Designing a minibinder against a Pseudoalteromonas DUF1320 protein

The target is a DUF1320 domain-containing protein from Pseudoalteromonas.

Target sequence: MFVSTSHTINTIGMHLLVQFAQGRFNSDSYATEEDLTTALLQSPTTELQQQIYDWFSTAKTNVDALIFGYVAKFSLSMDDIEQSLLPGLAADLMRYELCTNDADEGISKRRDNAIKQLEKIDKGVIQLKSSTPKLSSKTIKTIKPASQFNWSGY

Starting binder sequence: SFAGFSARELIELRMIAYFAINFAEKEKGGPLSPEEIRDVVRRAARKIKENPGEDKEIILEKVIEELAQ

Predicted structure:
Amino acid sequence: MFVSTSHTINTIGMHLLVQFAQGRFNSDSYATEEDLTTALLQSPTTELQQQIYDWFSTAKTNVDALIFGYVAKFSLSMDDIEQSLLPGLAADLMRYELCTNDADEGISKRRDNAIKQLEKIDKGVIQLKSSTPKLSSKTIKTIKPASQFNWSGY
Amino acid sequence: SFAGFSARELIELRMIAYFAINFAEKEKGGPLSPEEIRDVVRRAARKIKENPGEDKEIILEKVIEELAQ
């Protein structure tokens, strides 16, 4: 949703991603650039490639869920997101999420800055295109706004 | 809670449903009824189960294609 796999690879760089992948999986083989390319941009065909895909997909879901918590109150389209600063913030958060064992100070600072910017978006200090709060536009007219659907009833 | 959905699938369902509802409200020109919301959520839930391991953006595109018909 906010994380783009291709944008993340282009922003972080394949070399750094290969470094992040080393030693994370129960495998006797080193992860290669070809393994990451196949796993992330095509379809995994080996156990190592499936583990790389699962690792990246878990990080992507975690980062998407984190960003969603700050911006779900807005009525955003996928186009609104693509035209915003959110993909860049998502890439910074992905860098941190994928580098969980050895995050250096630069990676940690980029994460902290991304969180601060998300807080500013949430508070209205930074405005997104079409960022009218969905809850405020719907609270007057409905008991259960669409963005606050009761999930416990299913 | 949805029977047979993992915690990860529920998180993905929330995000997919959010964008699908926003799309449907834009198409309609106004808020969805409770029944319309339930229909969108059921479609999203079905697409998640029909496409295990699939990228949630691809799943959303499939939900949107159904809603646009």

All structures and outcomes here are computed predictions, and nothing has been measured.

The first variant is R42Y+E57I. Binder Arg42 only grazes target Tyr154, while binder Glu57 rests against target Met1 and hydrogen-bonds to its backbone. The pair is predicted to weaken binding greatly. No reliable binding pose emerges. Isoleucine's side chain cannot form that hydrogen bond, a possible cause, but neither replacement is tested alone.

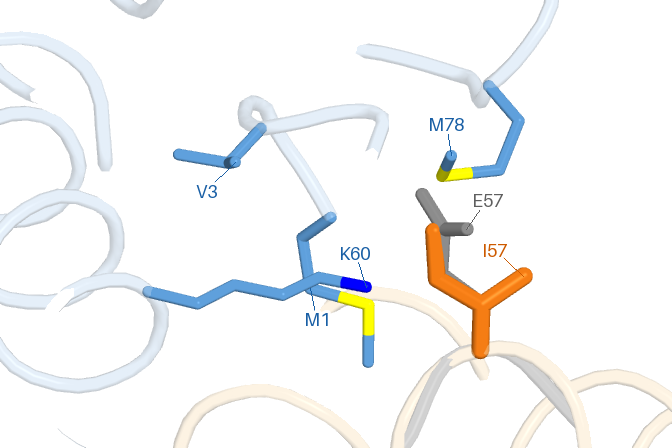
E57I laid onto the baseline pose, with the old side chain gray, the new one orange, and target Met1, Val3, Lys60 and Met78 blue. These views use one predicted model apiece and draw its polar contacts as dashes; only those that persist from model to model count as bonds in the text.

The starting design remains the baseline for I16L+K56S. Both original residues touch target Met1, and binder Lys56 also forms a salt bridge with target Asp64. This variant scores below the baseline. Both new residues still reach Met1, but the salt bridge disappears and the binder shifts, losing contacts with target Ser57 and Tyr154. These uncompensated losses may explain the decline.

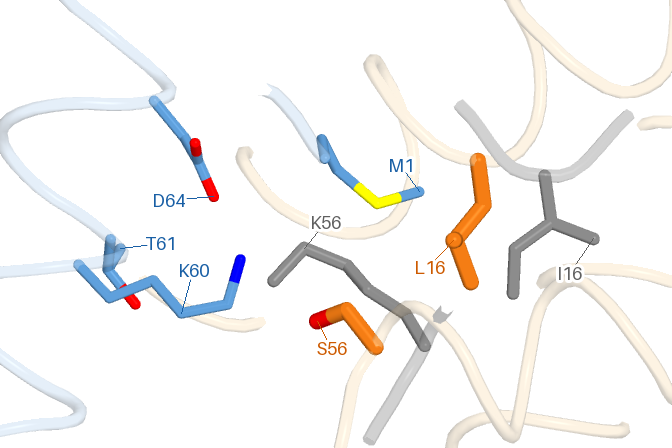
K56S and I16L beside target Met1, Lys60, Thr61 and Asp64.

R38Q+E57K replaces binder Arg38, which lies against target Tyr154, and Glu57, the partner of target Met1. It is expected to reduce affinity sharply. The binder cannot be placed with confidence, although repulsion between its new lysine and nearby target Lys60 is one plausible factor.

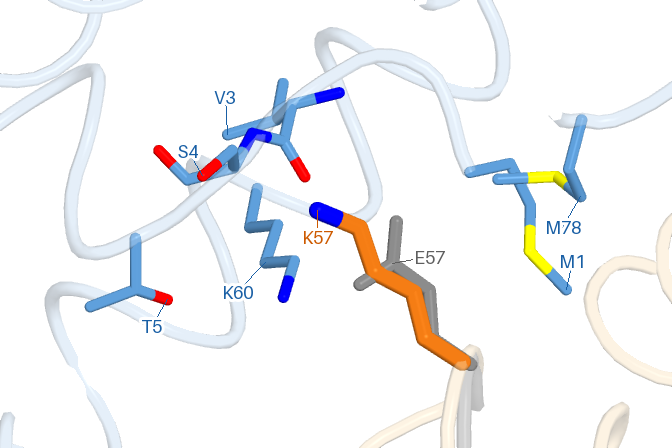
E57K laid onto the baseline pose near target Met1, Val3 and Lys60.

In S1T+E12R, the outgoing Ser1 makes a backbone hydrogen bond with target Tyr154, and Glu12 hydrogen-bonds to target Thr61. The complex is predicted to be strongly destabilized, and its geometry becomes uncertain. Arginine is longer than glutamate and a poor hydrogen-bond acceptor, so it may suit Thr61 badly.

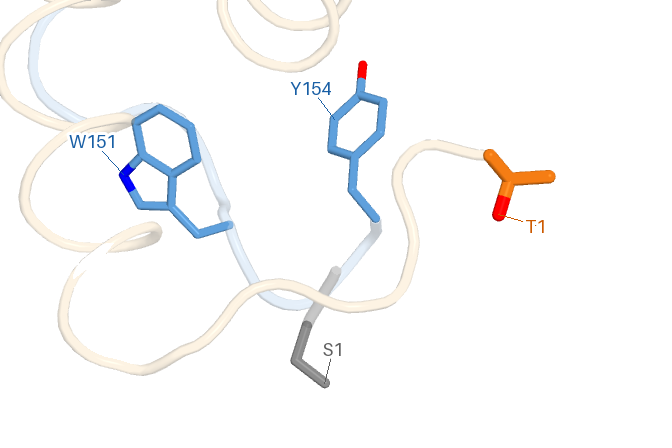
S1T laid onto the baseline pose near target Trp151 and Tyr154.

R14F+M15I alters the binder's first helix, where Arg14 meets target Trp151 and Met15 covers target Asp64, Ala65 and Phe68. The variant is predicted to diminish binding. In a shifted pose, binder Phe14 merely brushes Phe68, Ile15 loses Ala65, and binder Phe2 stops packing against target Trp151 and Tyr154. Poorer coverage of these aromatic rings is a likely cost.

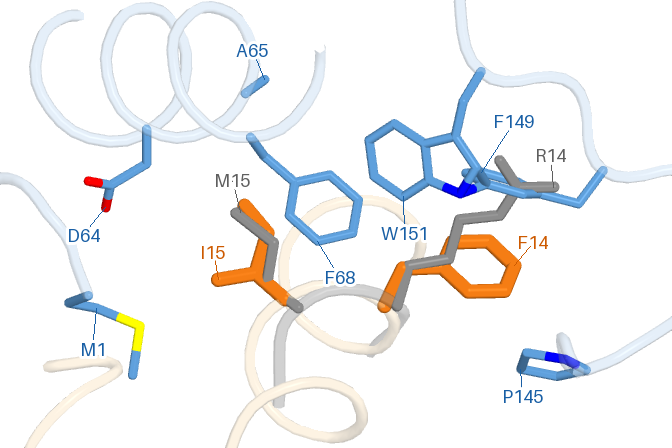
M15I and R14F with target Asp64, Ala65, Phe68 and Trp151.

R8A+R42K changes two binder arginines. Arg8 hydrogen-bonds to target Thr58, Thr61 and the Ser57 backbone, whereas Arg42 hardly reaches target Tyr154. The result scores below the baseline. Neither new residue holds a steady contact. Position 8 is the likelier cause, since alanine's methyl group cannot replace a network of hydrogen bonds.

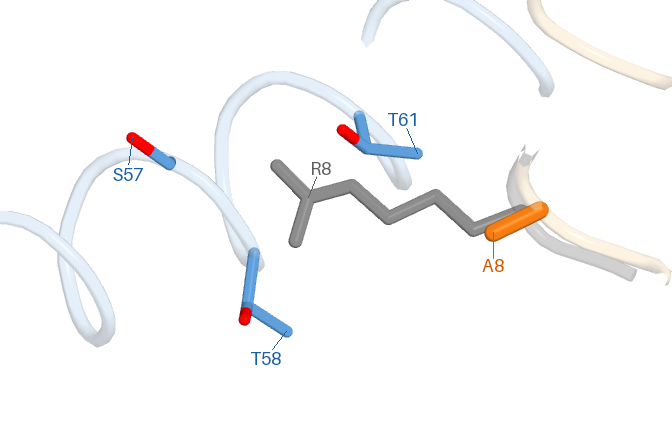
R8A opposite target Ser57, Thr58 and Thr61.

A17I+K56W enlarges binder Ala17, which touches target Trp151, and Lys56, which meets target Met1 and Asp64. It is predicted to weaken binding severely. Binder Trp56 keeps both partners, with a hydrogen bond in place of the salt bridge. However, the pose shifts, binder Ile17 scarcely contacts Trp151, and binder Arg14 loses it. A branched side chain at position 17 may leave that ring too little room.

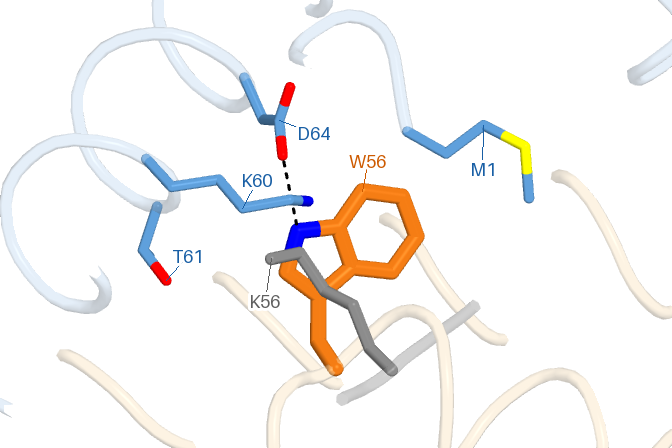
K56W beside target Met1, Lys60, Thr61 and Asp64.

In L13M+A17Q+E25D, the original Leu13 and Ala17 both lie against target Trp151, and Glu25 skims target Lys134. This combination is expected to reduce affinity greatly. There is no dependable pose to inspect, but the result again fits a need for a small residue at position 17.

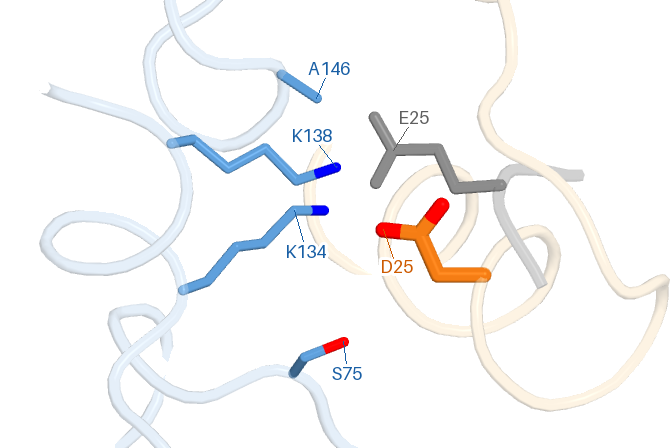
E25D laid onto the baseline pose near target Ser75, Lys134, Lys138 and Ala146.

Next comes F2L+I11F+E25D. Binder Phe2 packs against target Trp151 and Tyr154 and shares a backbone hydrogen bond with the latter. Binder Ile11 lightly touches target Thr61 and Ala65, as Glu25 does target Lys134. The variant scores below the baseline. The new Phe11 settles onto target Thr61, Asp64 and Ala65, but Leu2 retains only its packing with Tyr154, and binder Ser1 and Arg8 lose hydrogen bonds. The added packing apparently fails to repay these losses.

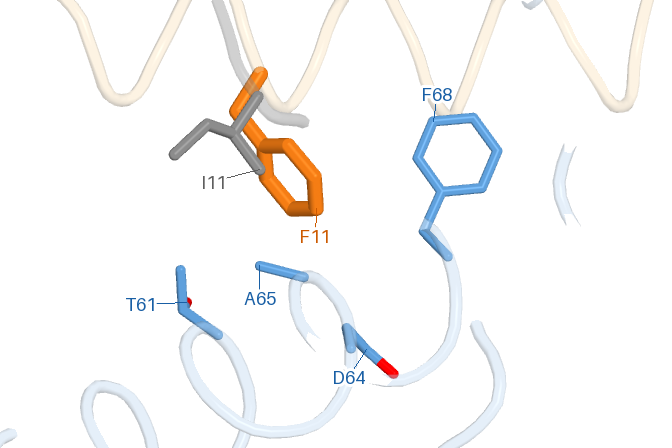
I11F against target Thr61, Asp64, Ala65 and Phe68.

Y18H+N22I replaces two binder residues facing a target loop. Tyr18 lies on target Phe68 and Ala72 and hydrogen-bonds to the target backbone at Phe74 and Leu76. Asn22 bonds to the same Leu76 backbone and to target Lys134. The pair is predicted to destabilize the complex greatly, leaving no trustworthy pose. Disturbing both links to the loop may be more than this baseline tolerates.

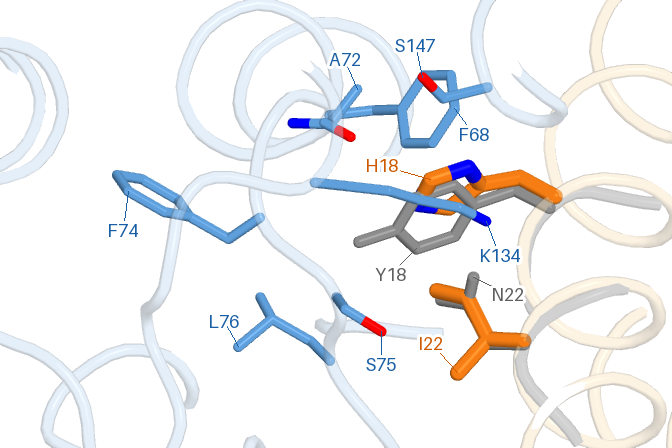
Y18H and N22I laid onto the baseline pose near target Phe68, Ala72, Phe74, Leu76 and Lys134.

K56H+E57N alters the binder's third helix, where Lys56 pairs with target Asp64 and both residues touch target Met1. It is predicted to strengthen binding and becomes the baseline. Binder His56 packs against target Met1, Lys60 and Thr61 and hydrogen-bonds to Lys60 and Asp64. Binder Asn57 preserves the bond to the Met1 backbone and adds one to Lys60. Side chains able to both donate and accept hydrogen bonds seem to suit this patch of mixed charge.

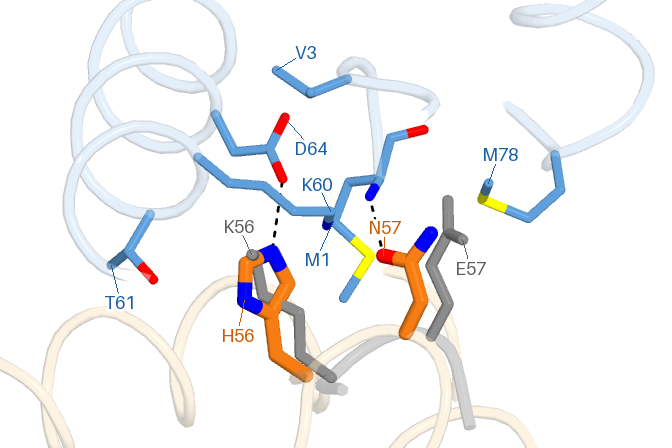
K56H and E57N among target Met1, Lys60, Thr61 and Asp64.

In N22V+H56S, the outgoing Asn22 bonds to the backbone of target Leu76, and His56 meets target Met1, Lys60, Thr61 and Asp64. The variant is expected to enhance affinity, and both replacements are carried forward. The pose shifts, with binder Val22 against target Ser75 and Ser77, Ser56 bonded to target Lys60, and Asn57 also reaching the backbone of target Val3. Smaller side chains may allow a better fit. Ser56 appeared earlier in a poorer variant without the Lys60 bond, so its value probably depends on its neighbors.

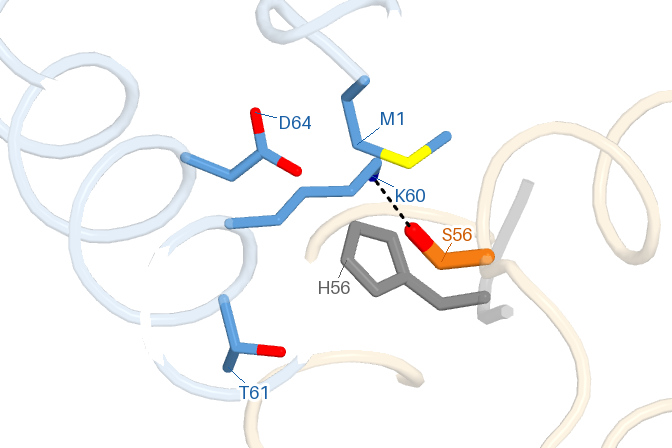
H56S beside target Met1, Lys60, Thr61 and Asp64.

K26R+D55Y changes binder Lys26, which grazes target Ser131, and Asp55, which has a salt bridge to target Lys60 and a backbone hydrogen bond to target Tyr53. It scores far below the baseline. The binder's placement is unreliable, but losing the negative charge opposite Lys60 is a more likely cause than exchanging one basic residue for another.

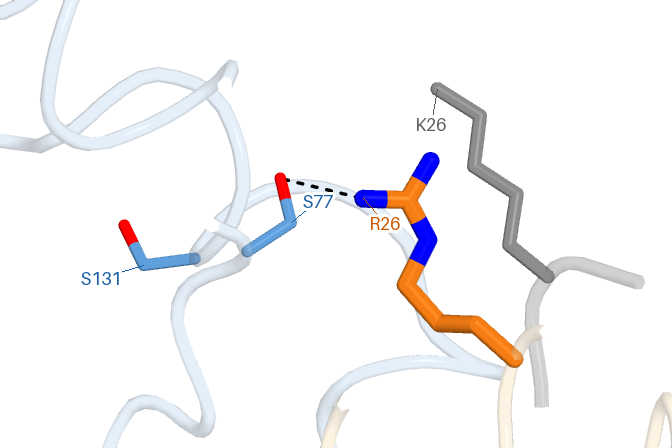
K26R laid onto the baseline pose near target Ser77 and Ser131.

In M15I+E54R, the original Met15 touches target Met1, Asp64 and Phe68, while Glu54 brushes target Tyr53. Predicted binding is about the same, and the baseline stays. Both new residues keep those partners. Elsewhere, added packing by binder Ile11 and Phe19 may offset hydrogen bonds lost by binder Arg8 and Glu12.

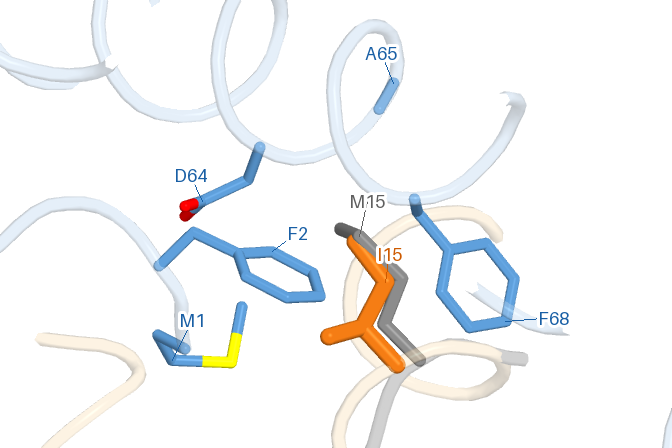
M15I against target Met1, Asp64 and Phe68.

A7R+Y18H+E54R involves binder Ala7, which has no steady contact, Glu54, at the edge of target Tyr53, and Tyr18. That tyrosine lies on target Phe68 and Ala72 and bonds to the target backbone at Ala72, Ser75 and Leu76. The variant is predicted to boost binding, and all three replacements enter the baseline. Binder His18 gives up the hydrogen bonds but keeps the packing and adds target Ala146. Binder Ala17, Phe19 and Ile37 gain contacts with target Trp151, Phe68 and Phe149, respectively. The smaller ring may seat better here than it did alongside Ile22 in the starting background. The arginines add no contacts, though their charge could contribute.

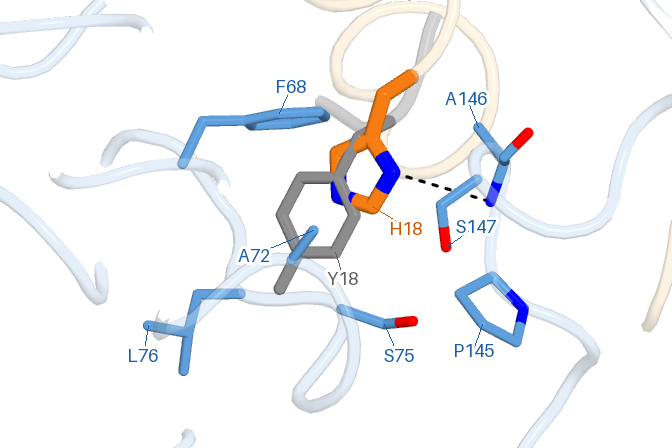
Y18H among target Phe68, Ala72, Ser75, Leu76 and Ala146.

V41Y+G53L+N57W enlarges three binder residues. Val41 touches target Phe149 and Trp151, the Gly53 backbone bonds to target Tyr53, and Asn57 bonds to target Met1, Val3 and Lys60. The combination is predicted to diminish binding. In a shifted pose, Leu53 reaches target Ser43, Pro44 and Tyr53, but Tyr41 has no steady partner and Trp57 only leans on Met1. The added bulk seems a poor substitute for close packing and hydrogen bonds.

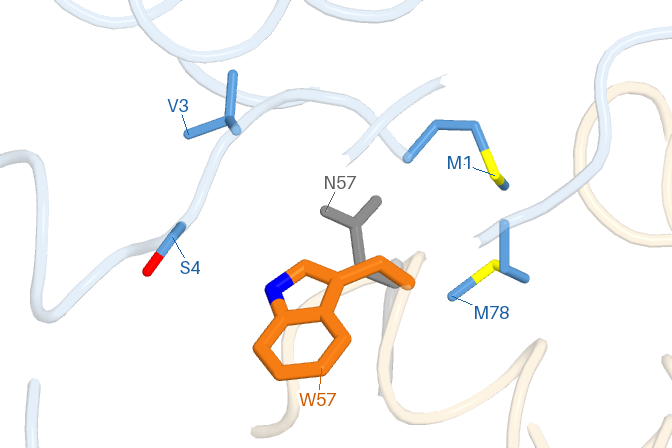
N57W near target Met1, Val3, Ser4 and Met78, with the old binder laid onto the new pose.

F2L+V22Q+R38Q replaces binder Phe2 and Arg38, both against target Tyr154, and Val22, against target Ser75 and Ser77. It is expected to reduce affinity. Gln22 keeps Ser75 and bonds to the backbone of target Leu76, while Leu2 moves to target Trp151 and Gln38 to target Phe149. Binder Arg42 now touches Tyr154, but probably cannot make up for that residue's lost partners.

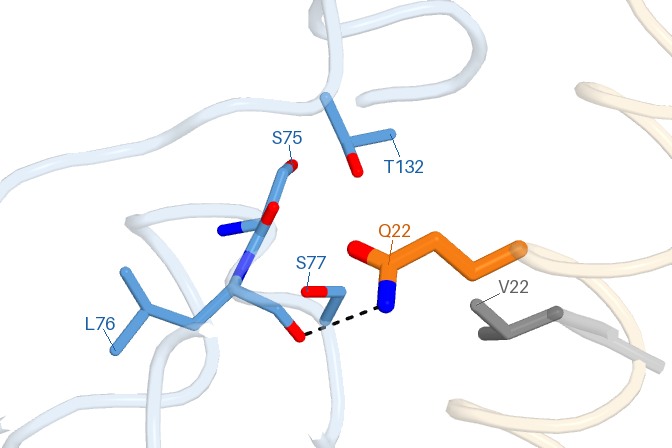
V22Q beside target Ser75, Leu76, Ser77 and Thr132.

In I11Q+E12T+R14W, the outgoing Ile11 skims target Thr61 and Ala65, Glu12 bonds to Thr61, and Arg14 lies against target Phe68 and Trp151. The variant scores below the baseline. Binder Trp14 adds target Ile140, Ala146 and Phe149, and Gln11 meets Ala65 and Ala146. However, Thr12 makes no steady contact, and binder Arg8, Ala17 and His18 each lose some packing. These losses may outweigh the larger ring's reach.

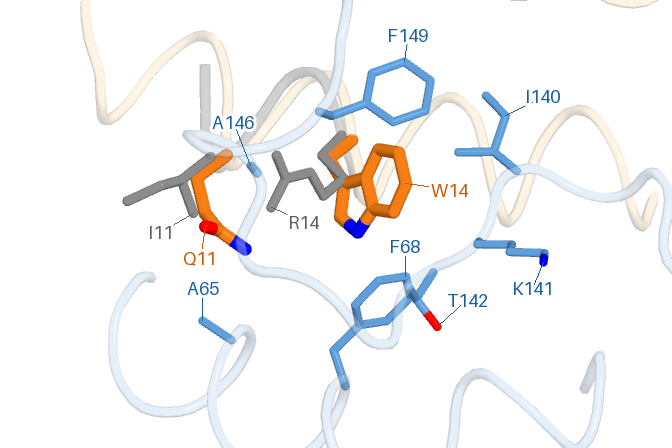
R14W and I11Q with target Ala65, Phe68, Ile140, Ala146 and Phe149.

The best design carries A7R+Y18H+N22V+E54R+K56S+E57N. It scores far above the starting binder, and its interface is predicted with confidence.

Final binder sequence: SFAGFSRRELIELRMIAHFAIVFAEKEKGGPLSPEEIRDVVRRAARKIKENPGRDSNIILEKVIEELAQ

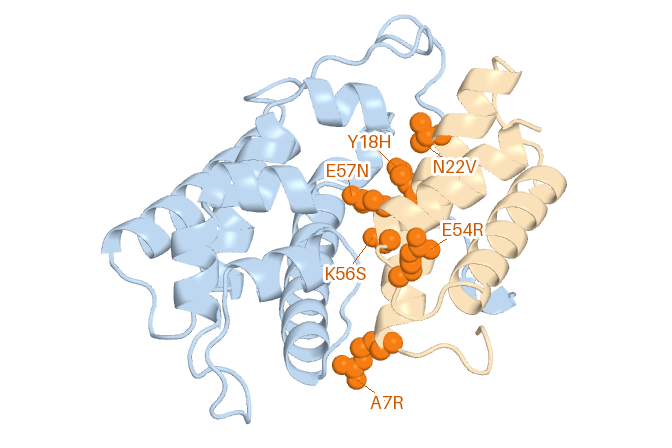
The final complex, with the target pale blue, the binder pale orange, and side chains that differ from the start as orange spheres.

The predictions favor a binder that covers two hydrophobic regions. Binder Met15, Ile16, Phe19 and Leu60 gather around target Met1 and extend to Phe68 and Met78, with isoleucine apparently tolerated at position 15. Binder Phe2, Arg14, Ala17, Ile37, Arg38 and Val41 hold target Phe149, Trp151 and Tyr154. Here the preferred designs keep an aromatic ring at position 2, long arginines at 14 and 38, and small nonpolar residues at 17 and 41. Binder His18 and Val22 supply compact packing near the target loop at Ser75 to Ser77.

The predictions also favor specific polar partners: binder Arg8 and Glu12 for target Thr61, a negative charge at position 55 for target Lys60, and short, neutral hydrogen-bonding side chains at 56 and 57. They disfavor variants with bulk at 17 or 41, hydrophobic or positive residues at 57, or new packing gained at the expense of these polar anchors. Because replacements were always tried in groups, each preference is an inference, and positions 18 and 56 show that the same residue can appear in both better and worse combinations.